A tryptophan on a helix marks one side of this binding site, which lies on a DUF86 domain-containing protein from Cyanophyceae. The binder is a nanobody that meets the site with all three CDR loops. Every structure here is predicted, and every effect rests on a computed rating of the interface rather than a measurement.

Target sequence: MMERQLAEFLQDILDTIADIETFTDNVEFEAFQVNREKVLAVIKSIEILGEAVKKVPDYIRSQYPDIPWRSIAGMRDVLVHEYWGIDVNIIWATVQEGLPSLKAAIAEIATDVSES

Starting nanobody: EVQLVESGGGVVQPGGSLRLSCAASGFTFSKAVMYWYRQAAGIERELIASINSSGSTEYVDSVKGRFTISRDNSENTMYLQMNSLRAEDTGLYYCAKLKNPLLVADDYLKDENLVWGQGTLVTVSS

Predicted starting complex, target first:
């Protein structure tokens, strides 16, 4: 039961990353920064990613301390300031540099859970 | 391991020019946002320029129009071209990168969230 729920939470994370990849596939930064709908869709998906990460149990988090679990959970709030707007450069860096490494790490956890 | 090594600092007269380099290794340089900071004696490091993975740049007002940040992704190297140097530009110049691009906070550019080089000294002296 716990292992099945953990696998579902890990898959939710991977699915959310895949959505972000779809939204940004073959998109240049210059086009991304002016496409308000796409920027907002990525921000919403980052929020969903943060909620999904909160469901990963502490015993898993402690086994993978190189993943910044708290930072990912709070990432939307840092990237979007209620009065000062959206930091598109950092959103882009998150998508381009951050998400590939997170995707690989979560896939490794998913493999380890299914094989043990 | 992420490593950043600055070079190109030196002594120059006011109005002169220097070009700083930052050689990077241990990460996918072409995907990273890279930063230049400087530190005058007795003062905290200050951000002066940034360049994202697409080459989009930002500068603080005090260097805008005088300094140019650039990157060569094939050489894993970032540059800072400094022109029209002034005495107040004297300081230790650092390149920096976020330790993990997923580390974000209200002040995500805090020292604790960045990987730093050793710095290269620029002295502007008449």
């Amino acid at each position: 039961m716990m292992e099945r729920q953990l696998a579902e939470f890990l898959q939710d994370i991977l699915d959310t990353i895949a959505d972000i990849e779809t939204f940004t596939d073959n998109v240049e930064f210059e086009a991304f920064q002016v496409n308000r709908e796409k920027v907002l869709a990525v921000i919403k998906s980052i929020e969903i990613l943060g909620e999904a990460v909160k469901k990963v149990p502490d015993y898993i988090r402690s086994q993978y301390p190189d993943i910044p679990w708290r930072s990912i959970a709070g990432m939307r709030d840092v990237l979007v300031h209620e009065y000062w707007g959206i930091d598109v450069n950092i959103i882009w860096a998150t998508v381009q540099e951050g998400l590939p490494s997170l995707k690989a790490a979560i896939a490794e956890i998913a493999t380890d859970v299914s094989e043990s | 391991e992420v490593q950043l090594v600055e070079s190109g600092g030196g002594v120059v007269q006011p109005g002169g020019s220097l070009r700083l380099s930052c050689a990077a290794s241990g990460f996918t340089f072409s995907k990273a946002v890279m930063y230049w900071y400087r530190q005058a004696a007795g003062i905290e490091r200050e951000l002066i320029a940034s360049i994202n993975s697409s080459g989009s740049t930002e500068y603080v007002d005090s260097v805008k129009g005088r300094f140019t940040i650039s990157r060569d992704n094939s050489e894993n190297t970032m540059y800072l071209q400094m022109n029209s140097l002034r005495a107040e530009d004297t300081g230790l110049y650092y390149c920096a990168k976020l330790k993990n691009p997923l580390l974000v906070a209200d002040d995500y550019l805090k020292d604790e969230n960045l990987v730093w080089g050793q710095g290269t000294l620029v002295t502007v002296s008449s």

Numbering runs sequentially along each chain and follows no antibody scheme. At the start, CDR2 touches the tryptophan, target Trp92, along with Phe29 and Asn89. CDR1 reaches target Gln96 and Glu97, while CDR3 spreads over a surface that includes target Pro68, Ile72, Met75 and Gly98. Each step edits the baseline, the best design so far, and is compared with it.

## Step 1: Position 101

Changing Pro101 to Met in CDR3 makes computed binding go down. The proline rests against target Glu97 and Gly98, whereas the methionine variant cannot be placed reliably, so its contacts are unknown. Proline restricts the backbone and may help shape this loop. The starting design remains the baseline.

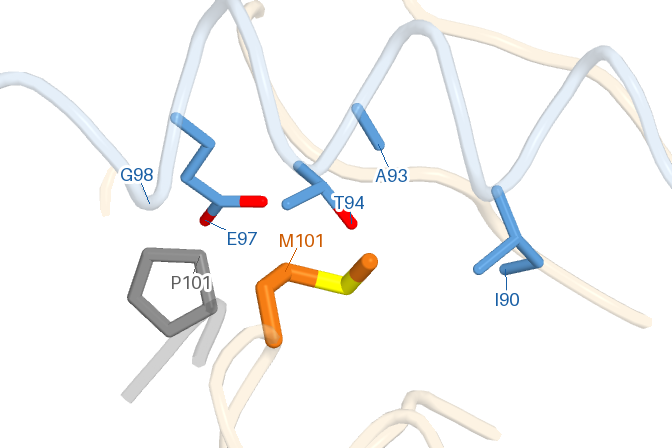
Binder Pro101 to Met, with the old side chain gray, the new one orange, and target residues including Thr94, Glu97 and Gly98 blue. In every panel, a dashed line is a polar contact in that particular model; the text goes by what most predictions agree on, which may be fewer bonds.

## Step 2: Position 102

The CDR3 edit Leu102 to Tyr is expected to enhance affinity greatly. The leucine touches target Pro68, Ile72, Gly98 and the target's own Leu102, with a backbone hydrogen bond to Ser71. Tyrosine gives up that bond and the Leu102 contact, but adds packing against target Ser71 and Met75 and a hydrogen bond to the Gly98 backbone. Its ring probably fills this largely nonpolar patch more fully.

Nearby, binder Asn100 gains a hydrogen bond to target Ser71, and the backbone of binder Pro101 bonds to target Thr94, although binder Asp106 comes close to the like charge of target Glu82. Tyr102 is carried forward.

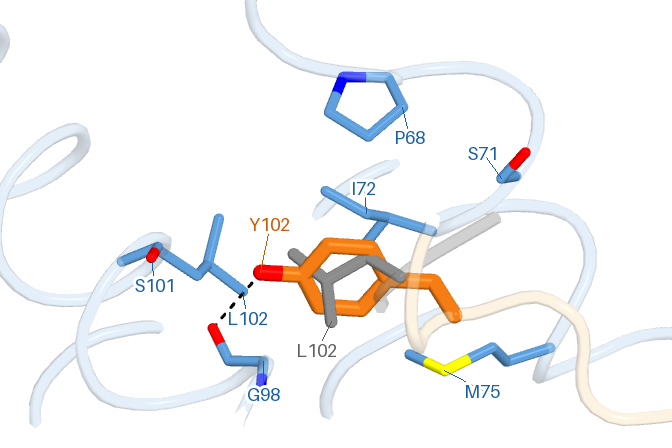
Binder Leu102 to Tyr among target Pro68, Ser71, Ile72, Met75 and Gly98.

## Step 3: Position 101

With Pro101 to Gly, computed binding goes down sharply. Proline supplies the backbone bond to target Thr94 and packing on Glu97 and Gly98, while the variant has no dependable predicted arrangement. Replacing the most constrained residue with the most flexible plausibly loosens CDR3, and the edit is dropped.

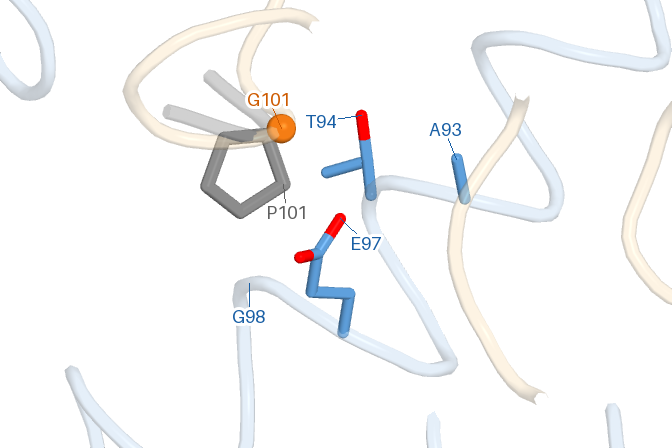
Binder Pro101 to Gly beside target Ala93, Thr94, Glu97 and Gly98.

## Step 4: Position 102

Tyr102 to His is far inferior by the score. Tyrosine spans the patch from target Pro68 to Gly98, but the histidine variant is docked too uncertainly for contacts to be read. A smaller, more polar ring may be a poor partner for target Ile72 and Met75. Tyrosine stays.

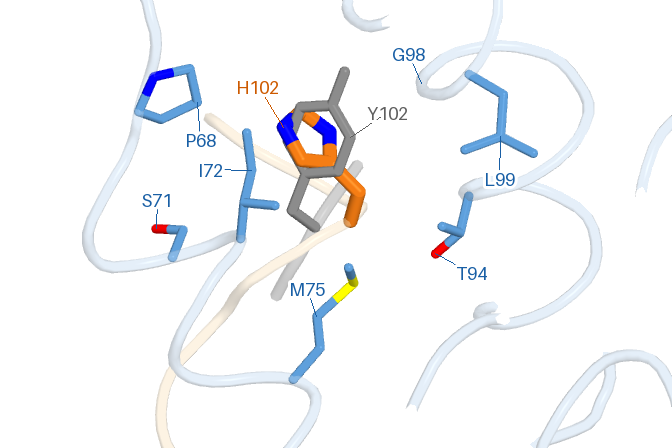
Binder Tyr102 to His, laid onto the baseline pose, with target Pro68, Ile72, Met75 and Gly98.

## Step 5: Position 101

A large reduction in affinity is expected from Pro101 to Asp. Again no trustworthy complex emerges. Aspartate would bring a negative charge to where proline touches target Glu97, but uncharged replacements also fare badly, so loss of the ring is the simpler inference. The baseline keeps proline.

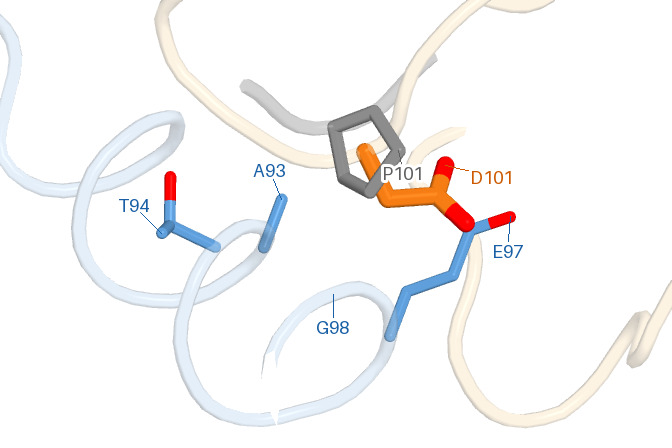
Binder Pro101 to Asp, superimposed on the baseline pose, near target Thr94, Glu97 and Gly98.

## Step 6: Positions 33 and 102

Val33 to Leu in CDR1, together with Tyr102 to Phe, makes computed binding go up. Valine only grazes target Asn89 and Ala93, whereas the longer leucine packs against Asn89 and Ile90. Phenylalanine lacks the hydroxyl and loses the bond to target Gly98, yet it keeps the ring's packing and adds target Thr94 and Leu102. Neither edit can take the credit alone, and both enter the baseline.

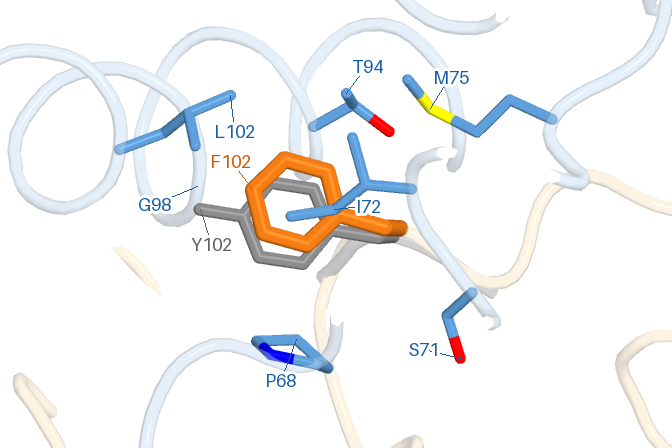
Binder Tyr102 to Phe among target Ile72, Met75, Thr94, Gly98 and Leu102.

## Step 7: Positions 52 and 102

Pairing Asn52 to Gly in CDR2 with Phe102 to Val is expected to reduce affinity severely. Glycine loses the asparagine's packing on target Phe29 and its hydrogen bond to Asn89. Valine retains only target Ile72 and Gly98 from the ring's broad footprint.

The nanobody also shifts, breaking the hydrogen bonds from binder Ser54 to target Trp92 and from binder Glu58 to target Asn89. Both edits remove bulk from the interface, so either could be responsible. Neither is kept.

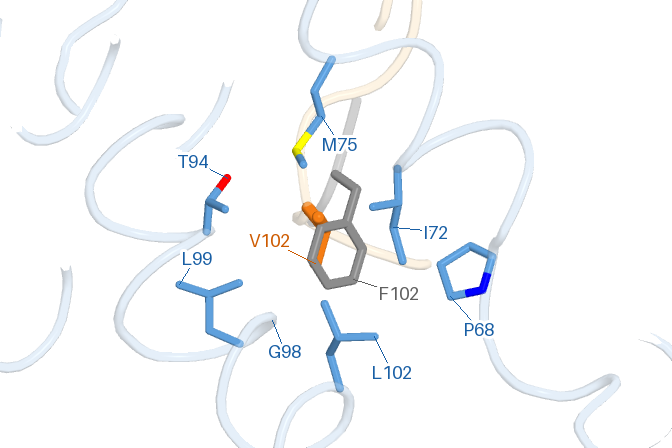
Binder Phe102 to Val with target Pro68, Ile72, Met75 and Gly98.

## Step 8: Positions 102 and 106

Phe102 to Tyr with Asp106 to Lys, both in CDR3, is superior by the score. Tyrosine recovers the hydrogen bond to the target Gly98 backbone, at the cost of contacts with target Thr94 and Leu102. The aspartate has no steady partner, while lysine lies against target Asp87. A positive side chain plausibly suits this acidic edge, although no salt bridge is predicted.

Elsewhere, binder Leu33 gains target Ala93, and binder Val104 loses target Val78 and Ile90. The contributions of the edits cannot be separated, and the pair is carried forward.

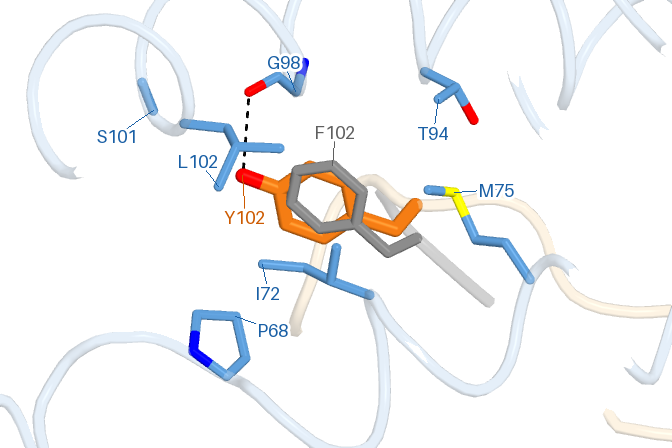
Binder Phe102 to Tyr amid target Pro68, Ile72, Met75 and Gly98.

## Step 9: Positions 56 and 100

Computed binding is essentially unchanged by Ser56 to Met in CDR2 plus Asn100 to Phe in CDR3. Methionine touches target Phe29, as serine does. Phenylalanine keeps the asparagine's packing on target Pro68 and Ser71 without its hydrogen bond to Ser71. The larger side chains find no new partners, and the baseline stands.

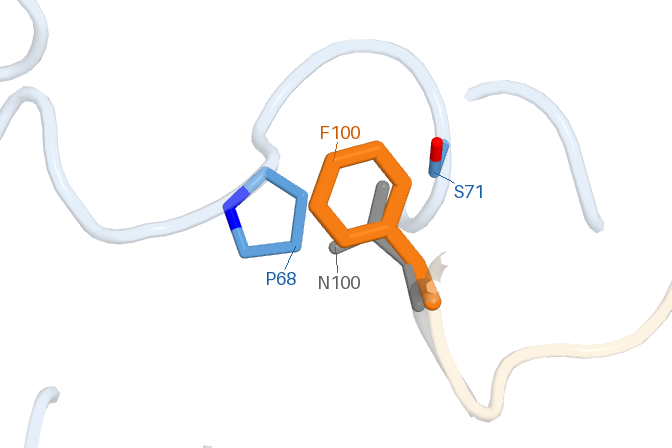
Binder Asn100 to Phe next to target Pro68 and Ser71.

## Step 10: Position 106

Lys106 to Asn is expected to reduce affinity. The side chain leaves target Asp87 and hydrogen-bonds to Glu82, while binder Asn100 loses its bond to target Ser71. This lone edit suggests that a positive charge serves better near these acids than a neutral hydrogen-bonding group. Lysine is retained.

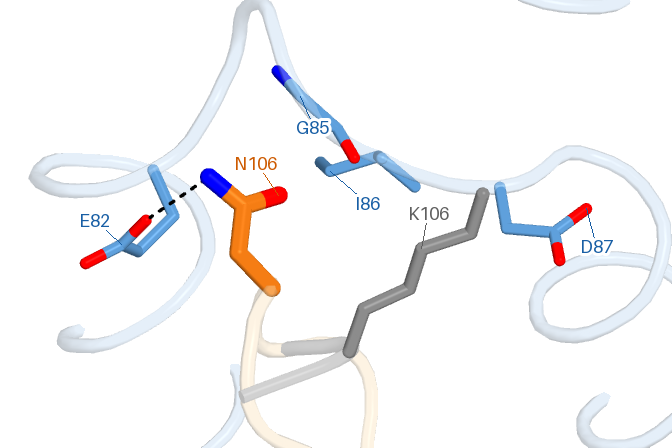
Binder Lys106 to Asn near target Glu82, Ile86 and Asp87.

## Step 11: Positions 101 and 105

When Pro101 to Gly accompanies Ala105 to Pro in CDR3, computed binding goes down. Glycine trades packing on target Glu97 and Gly98 for a hydrogen bond between its backbone and that of Thr94. The new proline presses on target Val78 and Glu82, which alanine only brushes, and binder Asn100 loses its bond to target Ser71.

The loss is milder than in step 3, but the baseline differs too, so this does not show that Pro105 compensates. Both edits are discarded.

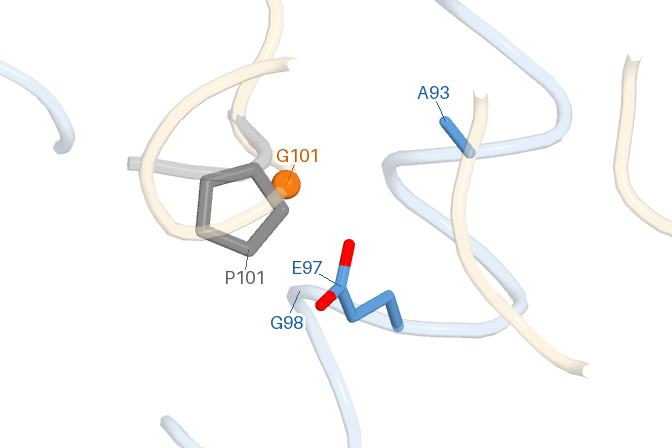
Binder Pro101 to Gly alongside target Ala93, Glu97 and Gly98.

## Step 12: Position 52

By the score, Asn52 to His is far inferior. Histidine touches target Phe29, Asn89 and Trp92 but lacks the asparagine's hydrogen bond to Asn89. Binder Ser53 and Ser54 also lose their bonds to target Trp92, and binder Ser56 leaves target Phe29. The bulkier ring seems to disturb a closely fitted polar network, so asparagine stays.

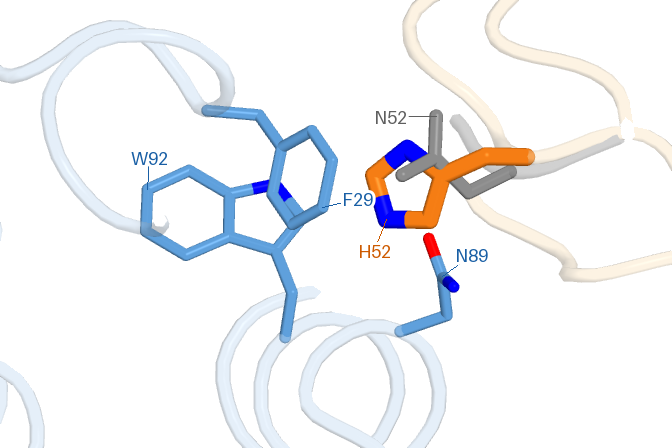
Binder Asn52 to His with target Phe29, Asn89 and Trp92.

## Step 13: Positions 54 and 106

Ser54 to Glu in CDR2 and Lys106 to Gln together send computed binding steeply down. Glutamate lies against target Phe29 and Trp92 without the serine's hydrogen bond to Trp92. Glutamine touches target Glu82 instead of Asp87, and binder Leu33 loses target Ala93. Both edits make the binder more negative against an acidic site, which may add to the cost, but their shares are unknown. Neither is adopted.

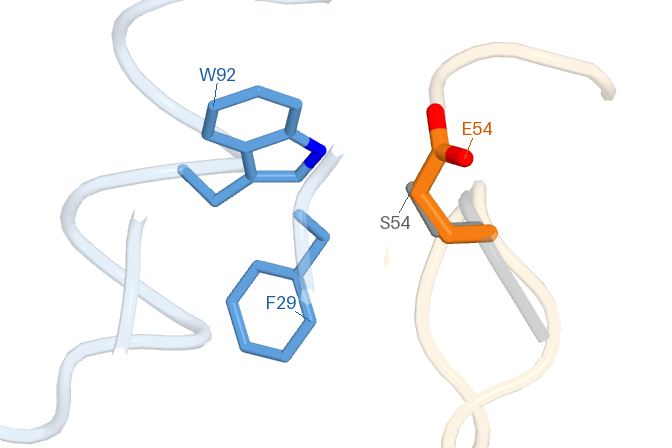
Binder Ser54 to Glu beside target Phe29 and Trp92.

## Step 14: Position 52

Asn52 to Asp is expected to reduce affinity greatly. Aspartate hydrogen-bonds to target Trp92, abandoning Asn89 and Phe29, and binder Ser54 loses its own bond to that tryptophan. Binder Lys31 leaves target Gln96, and new CDR3 contacts do not make up the difference.

Aspartate matches asparagine in size, but its charged side chain cannot donate a hydrogen bond. The neutral amide therefore appears to matter, and it is kept.

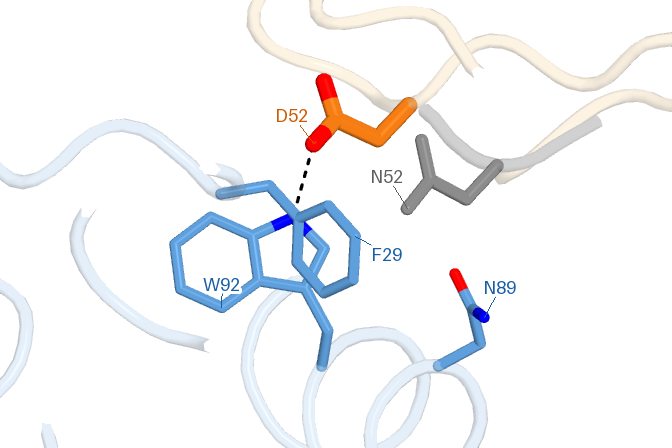
Binder Asn52 to Asp among target Phe29, Asn89 and Trp92.

## Step 15: Position 108

Tyr108 to Ile in CDR3 is about level with the baseline by the score. In this baseline the tyrosine only skims target Glu82, and isoleucine makes similarly faint contact with Ile90. Binder Tyr102 gains a bond to the backbone of target Leu102, while binder Leu33 loses target Ala93. The position looks peripheral, and the edit is not taken up.

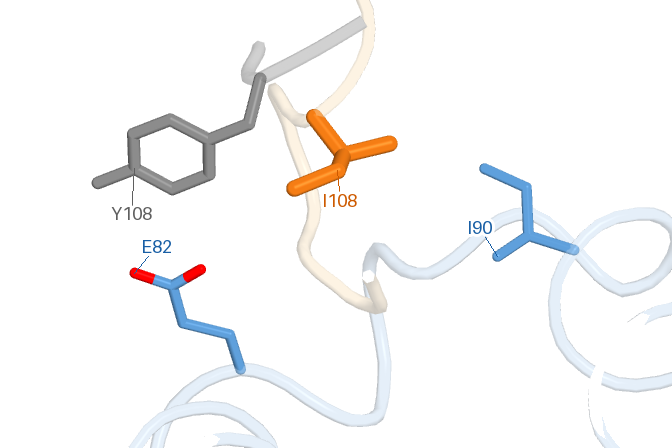
Binder Tyr108 to Ile near target Glu82 and Ile90.

## Step 16: Positions 97 and 101

After the CDR3 edits Lys97 to His and Pro101 to Tyr, computed binding goes far down. The lysine's salt bridge with target Glu97 becomes a hydrogen bond from histidine, which is mostly uncharged at neutral pH. Tyrosine still touches target Glu97 and bonds through its backbone to Thr94, but loses Gly98. Proline's removal could explain the result alone, so the salt bridge's worth remains uncertain. The baseline is unchanged.

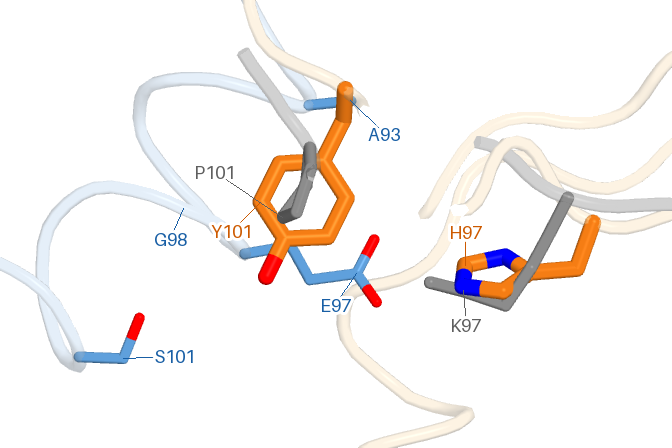
Binder Pro101 to Tyr and Lys97 to His with target Ala93, Glu97, Gly98 and Ser101.

## Step 17: Positions 102 and 103

Tyr102 to Leu with Leu103 to Phe is inferior by the score. At binder position 102, leucine picks up target Leu102 but loses Ser71, Met75 and the Gly98 hydrogen bond. In the baseline, binder Leu103 nestles against target Met75, Val78, Leu79 and Ile90, with a backbone bond to Thr94. Phenylalanine merely brushes target Ser71 and Ile90, suggesting that it does not fit the same space, though binder Val104 gains target Ile90. Either edit could cause the loss, and both are dropped.

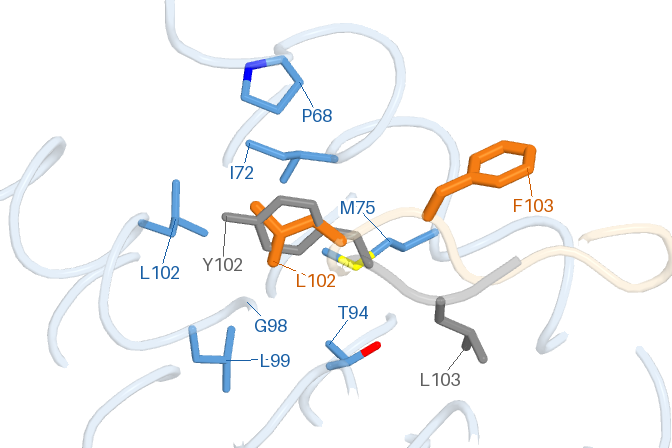
Binder Tyr102 to Leu and Leu103 to Phe near target Ile72, Met75, Thr94 and Gly98.

## Step 18: Positions 31 and 102

Combining Lys31 to Ile in CDR1 with Tyr102 to Leu is expected to reduce affinity markedly. Lysine lies along target Gln96 and Glu97, whereas isoleucine reaches only Glu97 and offers it no positive charge. Leucine keeps just target Pro68, Ile72 and Gly98, without the hydrogen bond. Both positions lose contacts, so the blame cannot be assigned to one. The baseline holds.

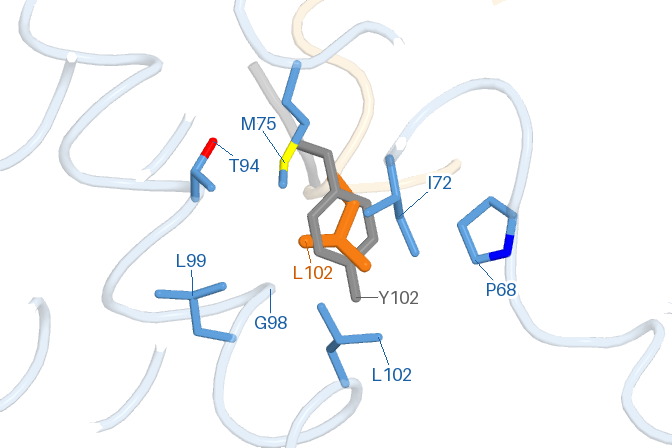
Binder Tyr102 to Leu amid target Pro68, Ile72, Met75 and Gly98.

## What the target favors

The best design is that of step 8, which is far superior to the start by the score. It carries Val33 to Leu, Leu102 to Tyr and Asp106 to Lys.

Final nanobody: EVQLVESGGGVVQPGGSLRLSCAASGFTFSKALMYWYRQAAGIERELIASINSSGSTEYVDSVKGRFTISRDNSENTMYLQMNSLRAEDTGLYYCAKLKNPYLVAKDYLKDENLVWGQGTLVTVSS

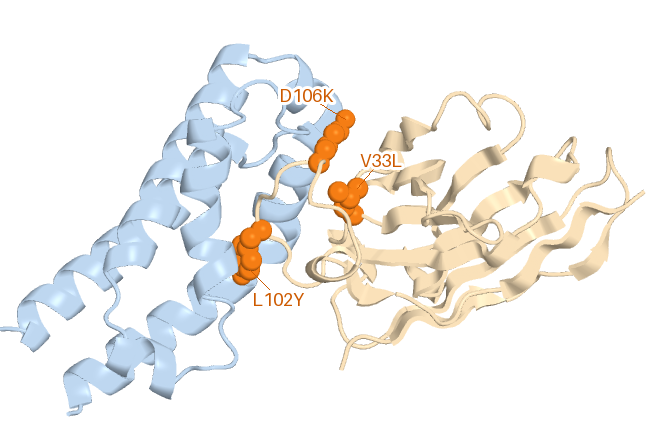
The whole final complex, with the target pale blue, the binder pale orange and the side chains that differ from the start as orange spheres.

The predictions most clearly favor a large aromatic ring at binder position 102, covering target Pro68, Ile72, Met75 and Gly98. Tyrosine has the most direct support, and phenylalanine also appears in an improved design. On either side, they favor proline at 101, probably for loop shape, and, less certainly, leucine at 103 against the nonpolar surface around target Val78 and Leu79.

Around target Trp92 and Asn89, the preference is for compact, neutral hydrogen-bonding residues, namely binder Asn52 and its neighboring serines. Lysine is favored at binder position 106, beside target Asp87. Binder Lys31 and Lys97 near target Glu97, and binder Leu33 against target Ile90, also look useful, though they are tested only in paired edits. Binder positions 56, 100 and 108 tolerate the replacements tried.

The predictions argue against replacing the binder's Pro101, putting a smaller side chain at 102, adding bulk or negative charge at 52, or removing positive charge from the positions that face the target's acids.